# Swapping residues in an antibody Fv against a Microvirga DUF6894 protein

A loop histidine is the landmark of this site on the target, a DUF6894 domain-containing protein from Microvirga. The rest of the site spreads over strand and helix surfaces rich in hydrophobic side chains. Nothing here was assayed: all structures and effects on binding are model predictions.

Target sequence: MRYYFHLVSDQTQFLDHTGLDIPDLATAKDEVQNTLAQLRRTMDDVEDWAGWRLEVVSSEGSLLCSVSLMATVH

Starting Fv: VH: EVQLVESGGGLVQPGGSLRLSCAASGFSIGITNMHWVRQAPGKGLEWVGALHYLGATDYNSNLKSRFTISRDTSKNTVYLQMNSLRAEDTAVYYCARELVIYLGKASEYWGQGTLVTVSS VL: DIQMTQSPSSLSASVGDRVTITCRASESVSDYLSWYQQKPGKAPKLLIYNADSLASGVPSRFSGSGSGTDFTLTISSLQPEDFATYYCKQYYDLPWTFGQGTKVEIK

Co-folded model of the target and the binder:
Amino acid sequence: MRYYFHLVSDQTQFLDHTGLDIPDLATAKDEVQNTLAQLRRTMDDVEDWAGWRLEVVSSEGSLLCSVSLMATVH
Amino acid sequence: EVQLVESGGGLVQPGGSLRLSCAASGFSIGITNMHWVRQAPGKGLEWVGALHYLGATDYNSNLKSRFTISRDTSKNTVYLQMNSLRAEDTAVYYCARELVIYLGKASEYWGQGTLVTVSS
Amino acid sequence: DIQMTQSPSSLSASVGDRVTITCRASESVSDYLSWYQQKPGKAPKLLIYNADSLASGVPSRFSGSGSGTDFTLTISSLQPEDFATYYCKQYYDLPWTFGQGTKVEIK
Repeated sequence: MRYYFHLVSDQTQFLDHTGLDIPDLATAKDEVQNTLAQLRRTMDDVEDWAGWRLEVVSSEGSLLCSVSLMATVH
Repeated sequence: EVQLVESGGGLVQPGGSLRLSCAASGFSIGITNMHWVRQAPGKGLEWVGALHYLGATDYNSNLKSRFTISRDTSKNTVYLQMNSLRAEDTAVYYCARELVIYLGKASEYWGQGTLVTVSS
Repeated sequence: DIQMTQSPSSLSASVGDRVTITCRASESVSDYLSWYQQKPGKAPKLLIYNADSLASGVPSRFSGSGSGTDFTLTISSLQPEDFATYYCKQYYDLPWTFGQGTKVEIK
């Protein structure tokens, strides 16, 4: 199935118009988790990424999950 | 400011190989989708492929076996490796940053292109 | 692949004219359609995205309409700088496909 991986905040939307062809949602969530550390490093400052989230969206436009880039750092 | 600069174009013989580079500045390629689009002289636009910011690639099916897109995030650069080149691959090759919306402003950036000529 | 058919292939118009260019998809692309302007020797420039939304810095004389399979780009009052080639692009499904282009020439 094709899933779309939007990077969004209140001010900015990096909407994924390309998407990825992935077998199922569980695998799509694994892709997100595998890349979170790289995405955070690509973002220069933790303060700049406050309020940012990665949204996994179906081909029909349904929000399937949302992961904050300010994930727990405890 | 956002900039995209393609390089590596030139004259190559049929069956040859060439690697194009797209150097990005003003944004990180690690958080945006990047595309290659080509235009044969006097012709329309043809999508070549994309590099998803999560790292996966997709290609126009006509080109899939011969073209490979990769990146080096430390250099903020996207590559197009072209192999087994044919005369019909002669075109200006553009890289483009996929649409971004910031403060209600939508923008899409393209480089000025690099010419690849495949001729014997 | 979703085929995009633009009409007309070329047109001649005068400054001040209302210009309409159409684009038809071989299957529904919802509202995932964009319009580009290209001048000789330059890269395409985004005008319209999501069928009807104006890109940043684009003059309000440009407008887009349609959804599904039938789309229209309109220039309400043609200006000298608008003489160019125009392309539609669907981004509903891969591969992304462009119309063949419409050349707008001075009459």

Numbering is sequential along each chain, and binder residues are labelled VH or VL. At the start, that histidine, target His17, sat between the two CDR3 loops, while CDR-H2 lay across target Phe5 and Leu20.

## Candidate 1: VH Leu54→Val

The model placed VH Leu54→Val below the running best, here the starting Fv. This CDR-H2 leucine rested against target Phe5, Leu20 and Thr35, and valine lost Leu20. Among several nearby shifts, VH Asn33 lost its hydrogen bond to target Thr18 and VH Tyr53 traded target Leu39 for Thr35. The shorter side chain may have seated the loop less well, and leucine stayed.

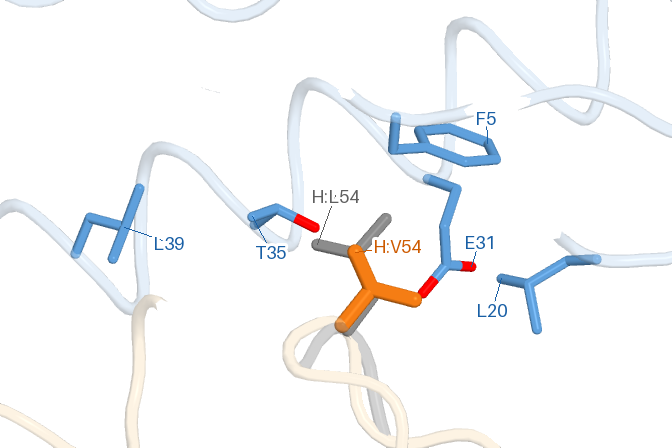
VH Leu54→Val near target Phe5, Leu20 and Thr35, with the old side chain gray, the new one orange and target residues blue. These views use one predicted model apiece and draw its polar contacts as dashes; only those that persist from model to model count as bonds in the text.

## Candidate 2: VH Ala56→Asp

Under VH Ala56→Asp, predicted affinity moved upward. Alanine in CDR-H2 only grazed target Leu20, whereas aspartate settled against it. The added contact presumably outweighed the cost of bringing a negative charge near target Glu31. The swap was carried forward.

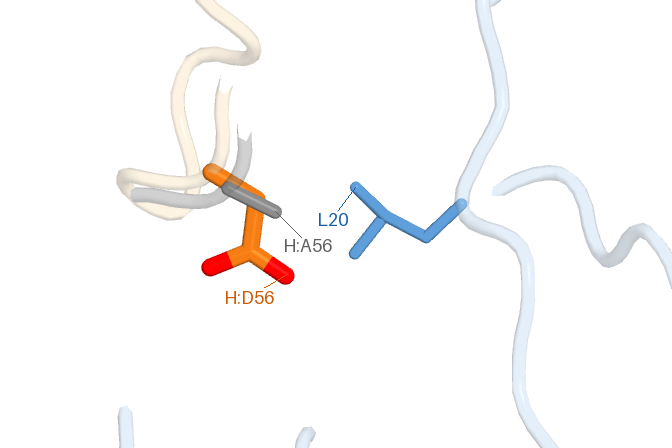
VH Ala56→Asp beside target Leu20.

## Candidate 3: VH Leu54→Val

VH Leu54→Val, placed in the new running best, shifted modelled binding unfavorably. Leucine here reached target Phe5, Leu20, Thr35 and Leu39, but valine kept only Leu20 and Thr35. VH His52 also drew away from target Phe5 and Thr18. Poorer coverage of this hydrophobic patch was a plausible cause, and the swap was dropped.

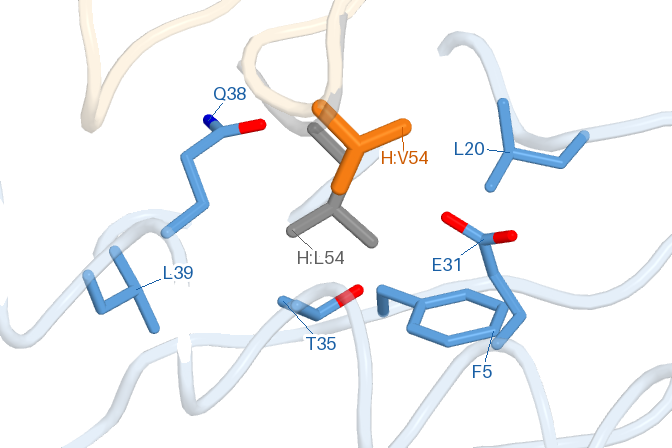
VH Leu54→Val among target Phe5, Leu20, Thr35 and Leu39.

## Candidate 4: VH Tyr102→Phe

When VH Tyr102→Phe went into the binder, predicted affinity fell. Without its hydroxyl, this CDR-H3 ring moved from target Gln11 to Thr12, while VH Leu99 picked up target His17. Tyrosine may have suited the polar surroundings better, and it stayed.

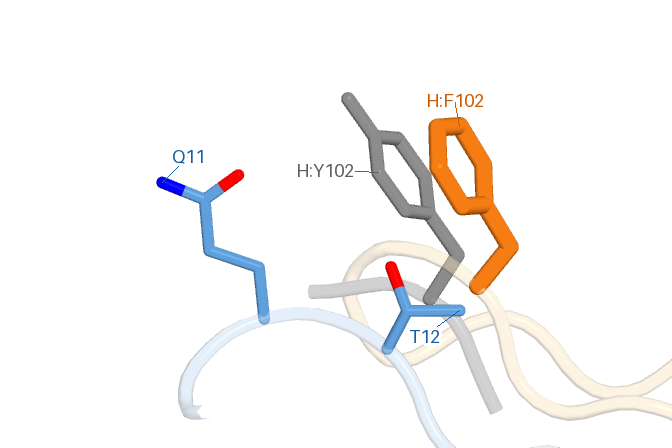
VH Tyr102→Phe beside target Gln11 and Thr12.

## Candidate 5: VL Trp96→Phe

For VL Trp96→Phe, the computed affinity came back higher. Both rings at this CDR-L3 position leaned on target His17. VH Tyr53 gained a backbone hydrogen bond to target Gln38, while VH His52 lost target Phe5 and Thr18, and VH Leu54 lost target Leu39. The smaller ring may have fitted more comfortably, though these mixed changes did not clearly explain the gain. The swap joined VH Asp56 in the running best.

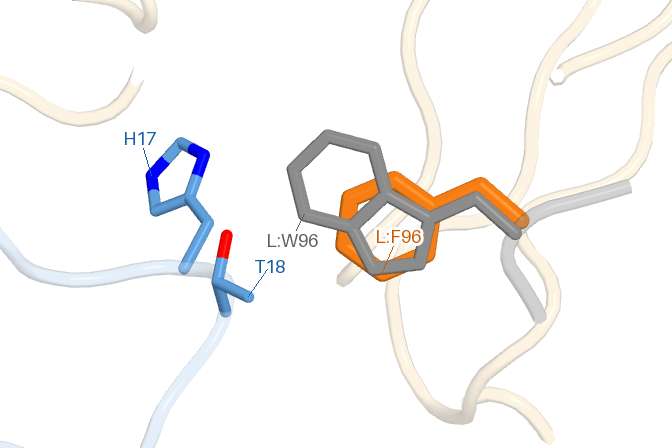
VL Trp96→Phe beside target His17 and Thr18.

## Candidate 6: VH Gly30→Asn

The predicted verdict on VH Gly30→Asn was an equivalent binder. Glycine in CDR-H1 brushed target Gln38, and asparagine lay against Thr42 instead. That contact apparently added little, so glycine remained.

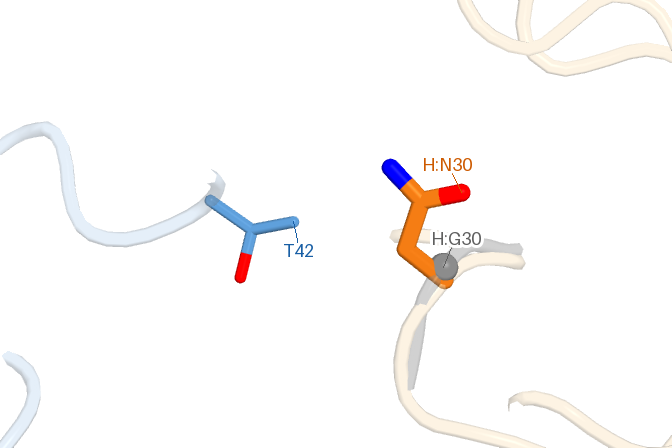
VH Gly30→Asn next to target Thr42.

## Candidate 7: VH Leu54→Val

In this background, the model put VH Leu54→Val about level with the running best. Valine kept target Leu20 and Thr35 but let go of Phe5, so losing Phe5 was not always costly. The contacts did not settle why the earlier penalty faded. Leucine was retained.

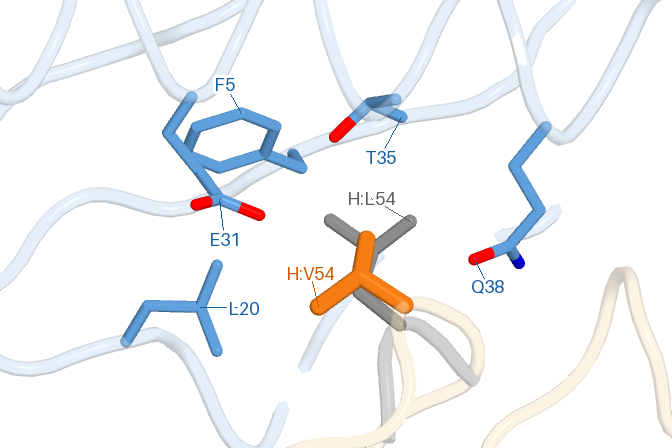
VH Leu54→Val with target Phe5, Leu20 and Thr35.

## Candidate 8: VH Thr32→Ile

Under VH Thr32→Ile, expected affinity hardly moved. Both β-branched side chains sat against target Phe14 from CDR-H1. Isoleucine found no new partner for its extra hydrophobic surface, and threonine stayed.

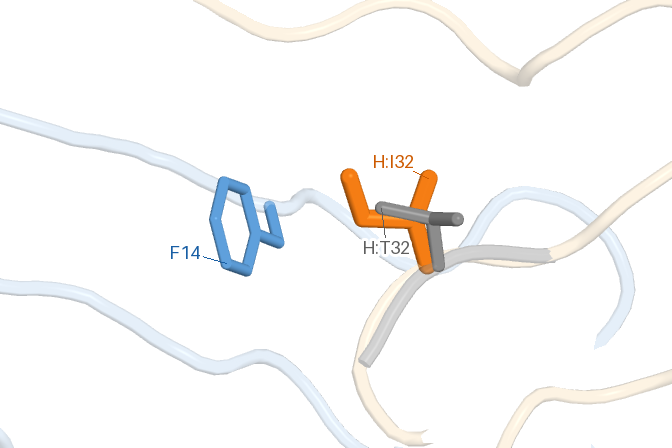
VH Thr32→Ile beside target Phe14.

## Candidate 9: VH Tyr102→Phe

VH Tyr102→Phe, retried in the running best, shifted predicted binding unfavorably. This time phenylalanine kept target Gln11 and added Thr12. Elsewhere, VH His52 regained target Phe5 and VH Tyr53 lost its backbone bond to target Gln38. A loss even with Gln11 retained suggested that the hydroxyl's polarity mattered, although no hydrogen bond from it was seen. Tyrosine was kept.

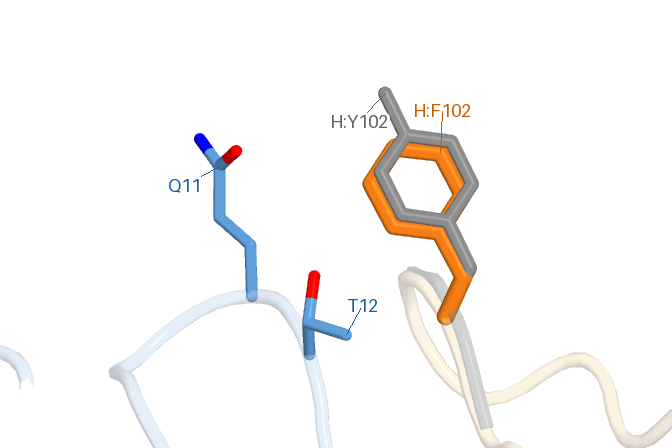
VH Tyr102→Phe with target Gln11 and Thr12.

## Candidate 10: VH Ile31→Gly

With VH Ile31→Gly in the binder, computed affinity fell. The CDR-H1 isoleucine nestled among target Leu7, Phe14 and Trp49, whereas glycine merely skimmed Phe14 and Met43. Neighboring VH Thr32 lost target Phe14 too. Removing the side chain probably uncovered this hydrophobic cluster and may have loosened the loop, and the swap was discarded.

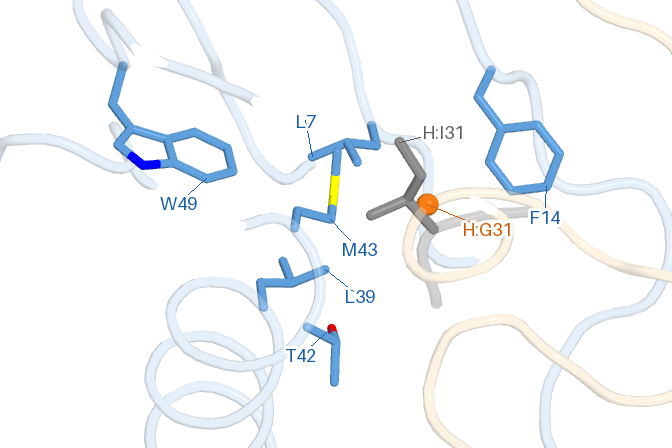
VH Ile31→Gly among target Leu7, Phe14, Met43 and Trp49.

## Candidate 11: VL Tyr92→Ser

For VL Tyr92→Ser, predicted affinity came back essentially flat. Large or small, this CDR-L3 side chain made only glancing contact with target Tyr4, so there was probably little to lose. The running best was unchanged.

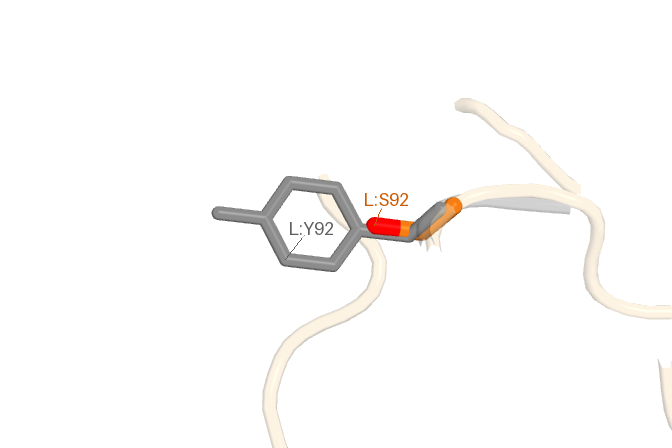
VL Tyr92→Ser, with no target residue close enough to draw.

## Candidate 12: VH Ser28→Asn

The model judged the VH Ser28→Asn variant a roughly equivalent binder. Serine in CDR-H1 scarcely reached target Thr42, while asparagine hydrogen-bonded to its backbone. A bond at the rim often just replaces one to water, which may have happened here. Serine stayed.

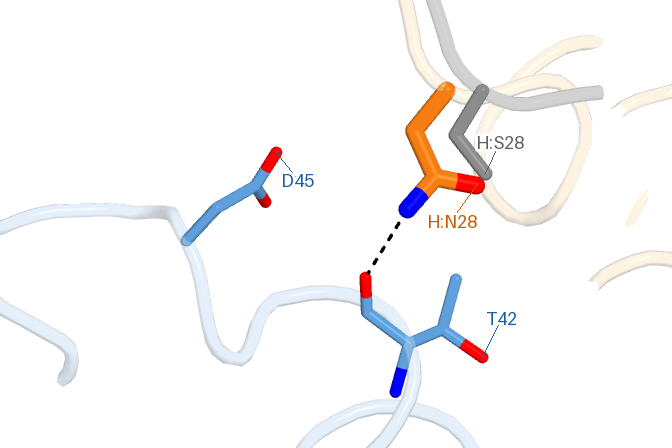
VH Ser28→Asn near target Thr42 and Asp45.

## Candidate 13: VH His35→Ile

The prediction for VH His35→Ile landed far below the running best. This CDR-H1 histidine had hydrogen-bonded to target Thr18 in the starting Fv but by now touched it only lightly. Isoleucine made no stable target contact, and hydrogen bonds from VH Asn33 to target Thr18 and from VH Tyr53 to target Gln38 disappeared, despite added packing elsewhere. Histidine probably organized the polar network around Thr18, and it was retained.

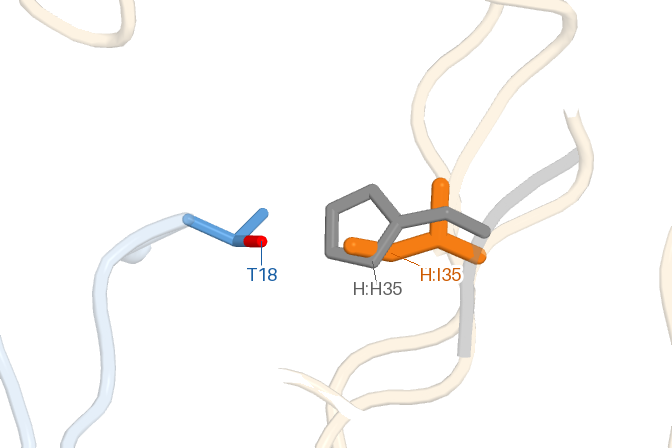
VH His35→Ile near target Thr18.

## Candidate 14: VL Phe96→Thr

Under VL Phe96→Thr, modelled affinity moved sharply downward. Phenylalanine lay against target His17, but threonine held no lasting contact with the target. The salt bridge from VH Asp58 to target Arg2 also broke. Since tryptophan and phenylalanine both reached His17, threonine was probably too small to form that wall of the pocket. Phenylalanine stayed.

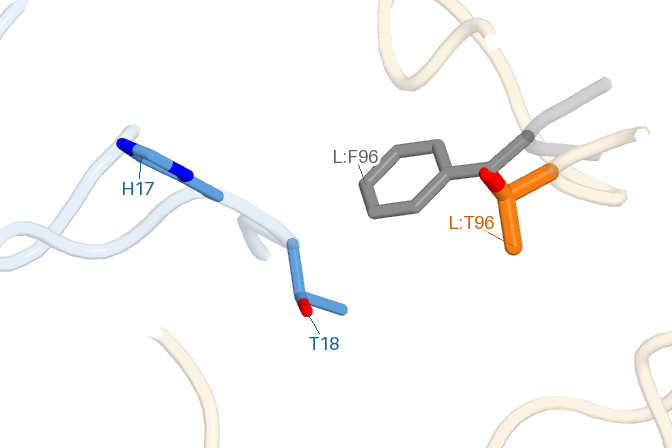
VL Phe96→Thr near target His17 and Thr18.

## Candidate 15: VH Leu54→Phe

VH Leu54→Phe, placed in the running best, shifted predicted binding favorably. The ring kept leucine's contacts with target Phe5, Leu20 and Thr35 and extended to Glu31, Val32 and the target's own Leu54. VH His52 also regained target Phe5. Phenylalanine seemed to fill spare room between helix and strands, consistent with the smaller valine never helping. The swap was carried forward.

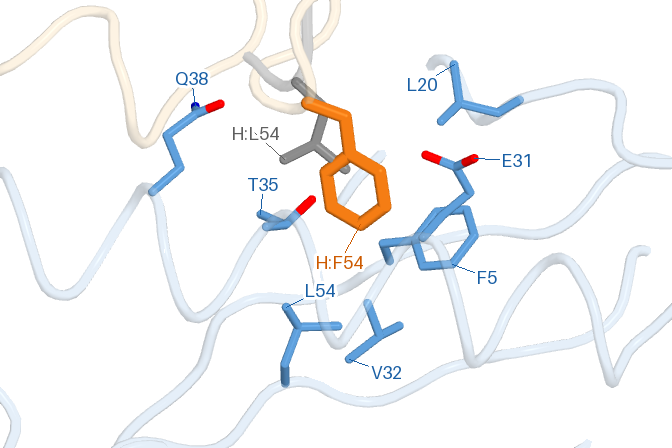
VH Leu54→Phe among target Phe5, Leu20, Glu31, Val32, Thr35 and Leu54.

## Candidate 16: VL Tyr91→Asn

When VL Tyr91→Asn went in, expected affinity fell steeply. The CDR-L3 tyrosine pressed against target His17, which asparagine hardly reached. A small amide probably could not replace the broad aromatic surface, and a new contact between VH Tyr102 and target Thr12 did not compensate. The swap was dropped.

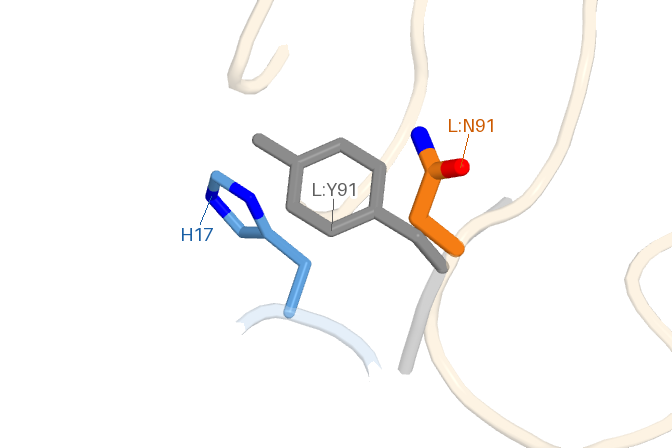
VL Tyr91→Asn beside target His17.

## Candidate 17: VL Tyr92→Phe

For VL Tyr92→Phe, computed affinity read about flat. Like tyrosine and serine, phenylalanine only grazed target Tyr4, suggesting that this position contributed little to the interface. Tyrosine remained.

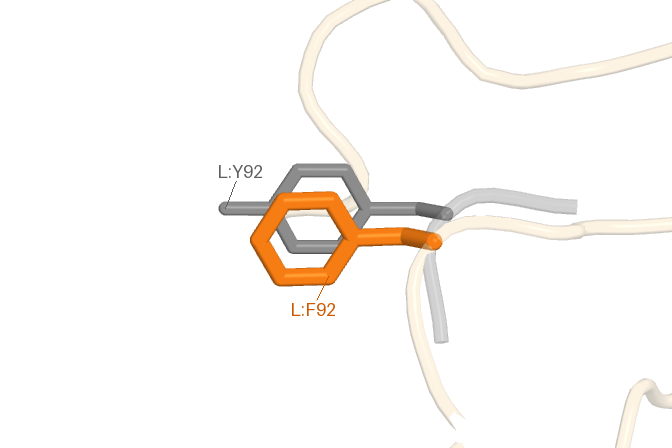
VL Tyr92→Phe, with no target residue near enough to show.

## The overall best design

Candidate 15 was the overall best, carrying VH Leu54→Phe, VH Ala56→Asp and VL Trp96→Phe. It was predicted to bind far better than the starting Fv, and its interface was modelled with confidence.

Final Fv: VH: EVQLVESGGGLVQPGGSLRLSCAASGFSIGITNMHWVRQAPGKGLEWVGALHYFGDTDYNSNLKSRFTISRDTSKNTVYLQMNSLRAEDTAVYYCARELVIYLGKASEYWGQGTLVTVSS VL: DIQMTQSPSSLSASVGDRVTITCRASESVSDYLSWYQQKPGKAPKLLIYNADSLASGVPSRFSGSGSGTDFTLTISSLQPEDFATYYCKQYYDLPFTFGQGTKVEIK

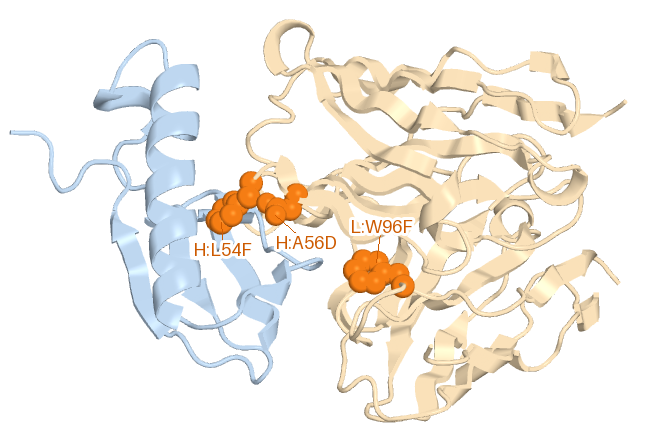
The whole final complex, with the target pale blue, the binder pale orange and the side chains that differ from the start as orange spheres.

## What this target wants from a binder

The predictions favor aromatic walls around target His17: tyrosine at VL 91, and phenylalanine over tryptophan at VL 96. They also favor well-filled hydrophobic patches, with VH Phe54 reaching between target Phe5, Leu20 and the helix, and VH Ile31 against target Leu7, Phe14 and Trp49. At VH 56, aspartate is preferred to alanine beside target Leu20.

On the polar side, they favor keeping VH His35 near target Thr18 and VH Tyr102 by target Gln11. The final model also held hydrogen bonds from VH Asn33, His52 and Glu98 to the target's Asp16 to Thr18 loop, a salt bridge from VH Asp58 to target Arg2, and backbone pairing of VH Ile101 and Leu103 with target Gln13 and Gln11. The residues making those bonds were never swapped, so their individual worth is untested.

The predictions argue against small polar residues at VL 91 or 96 and isoleucine at VH 35 above all, then against glycine at VH 31 and phenylalanine at VH 102. Valine at VH 54 was neutral at best, and the swaps tried at VH 28, 30 and 32 and VL 92 offered no predicted gain.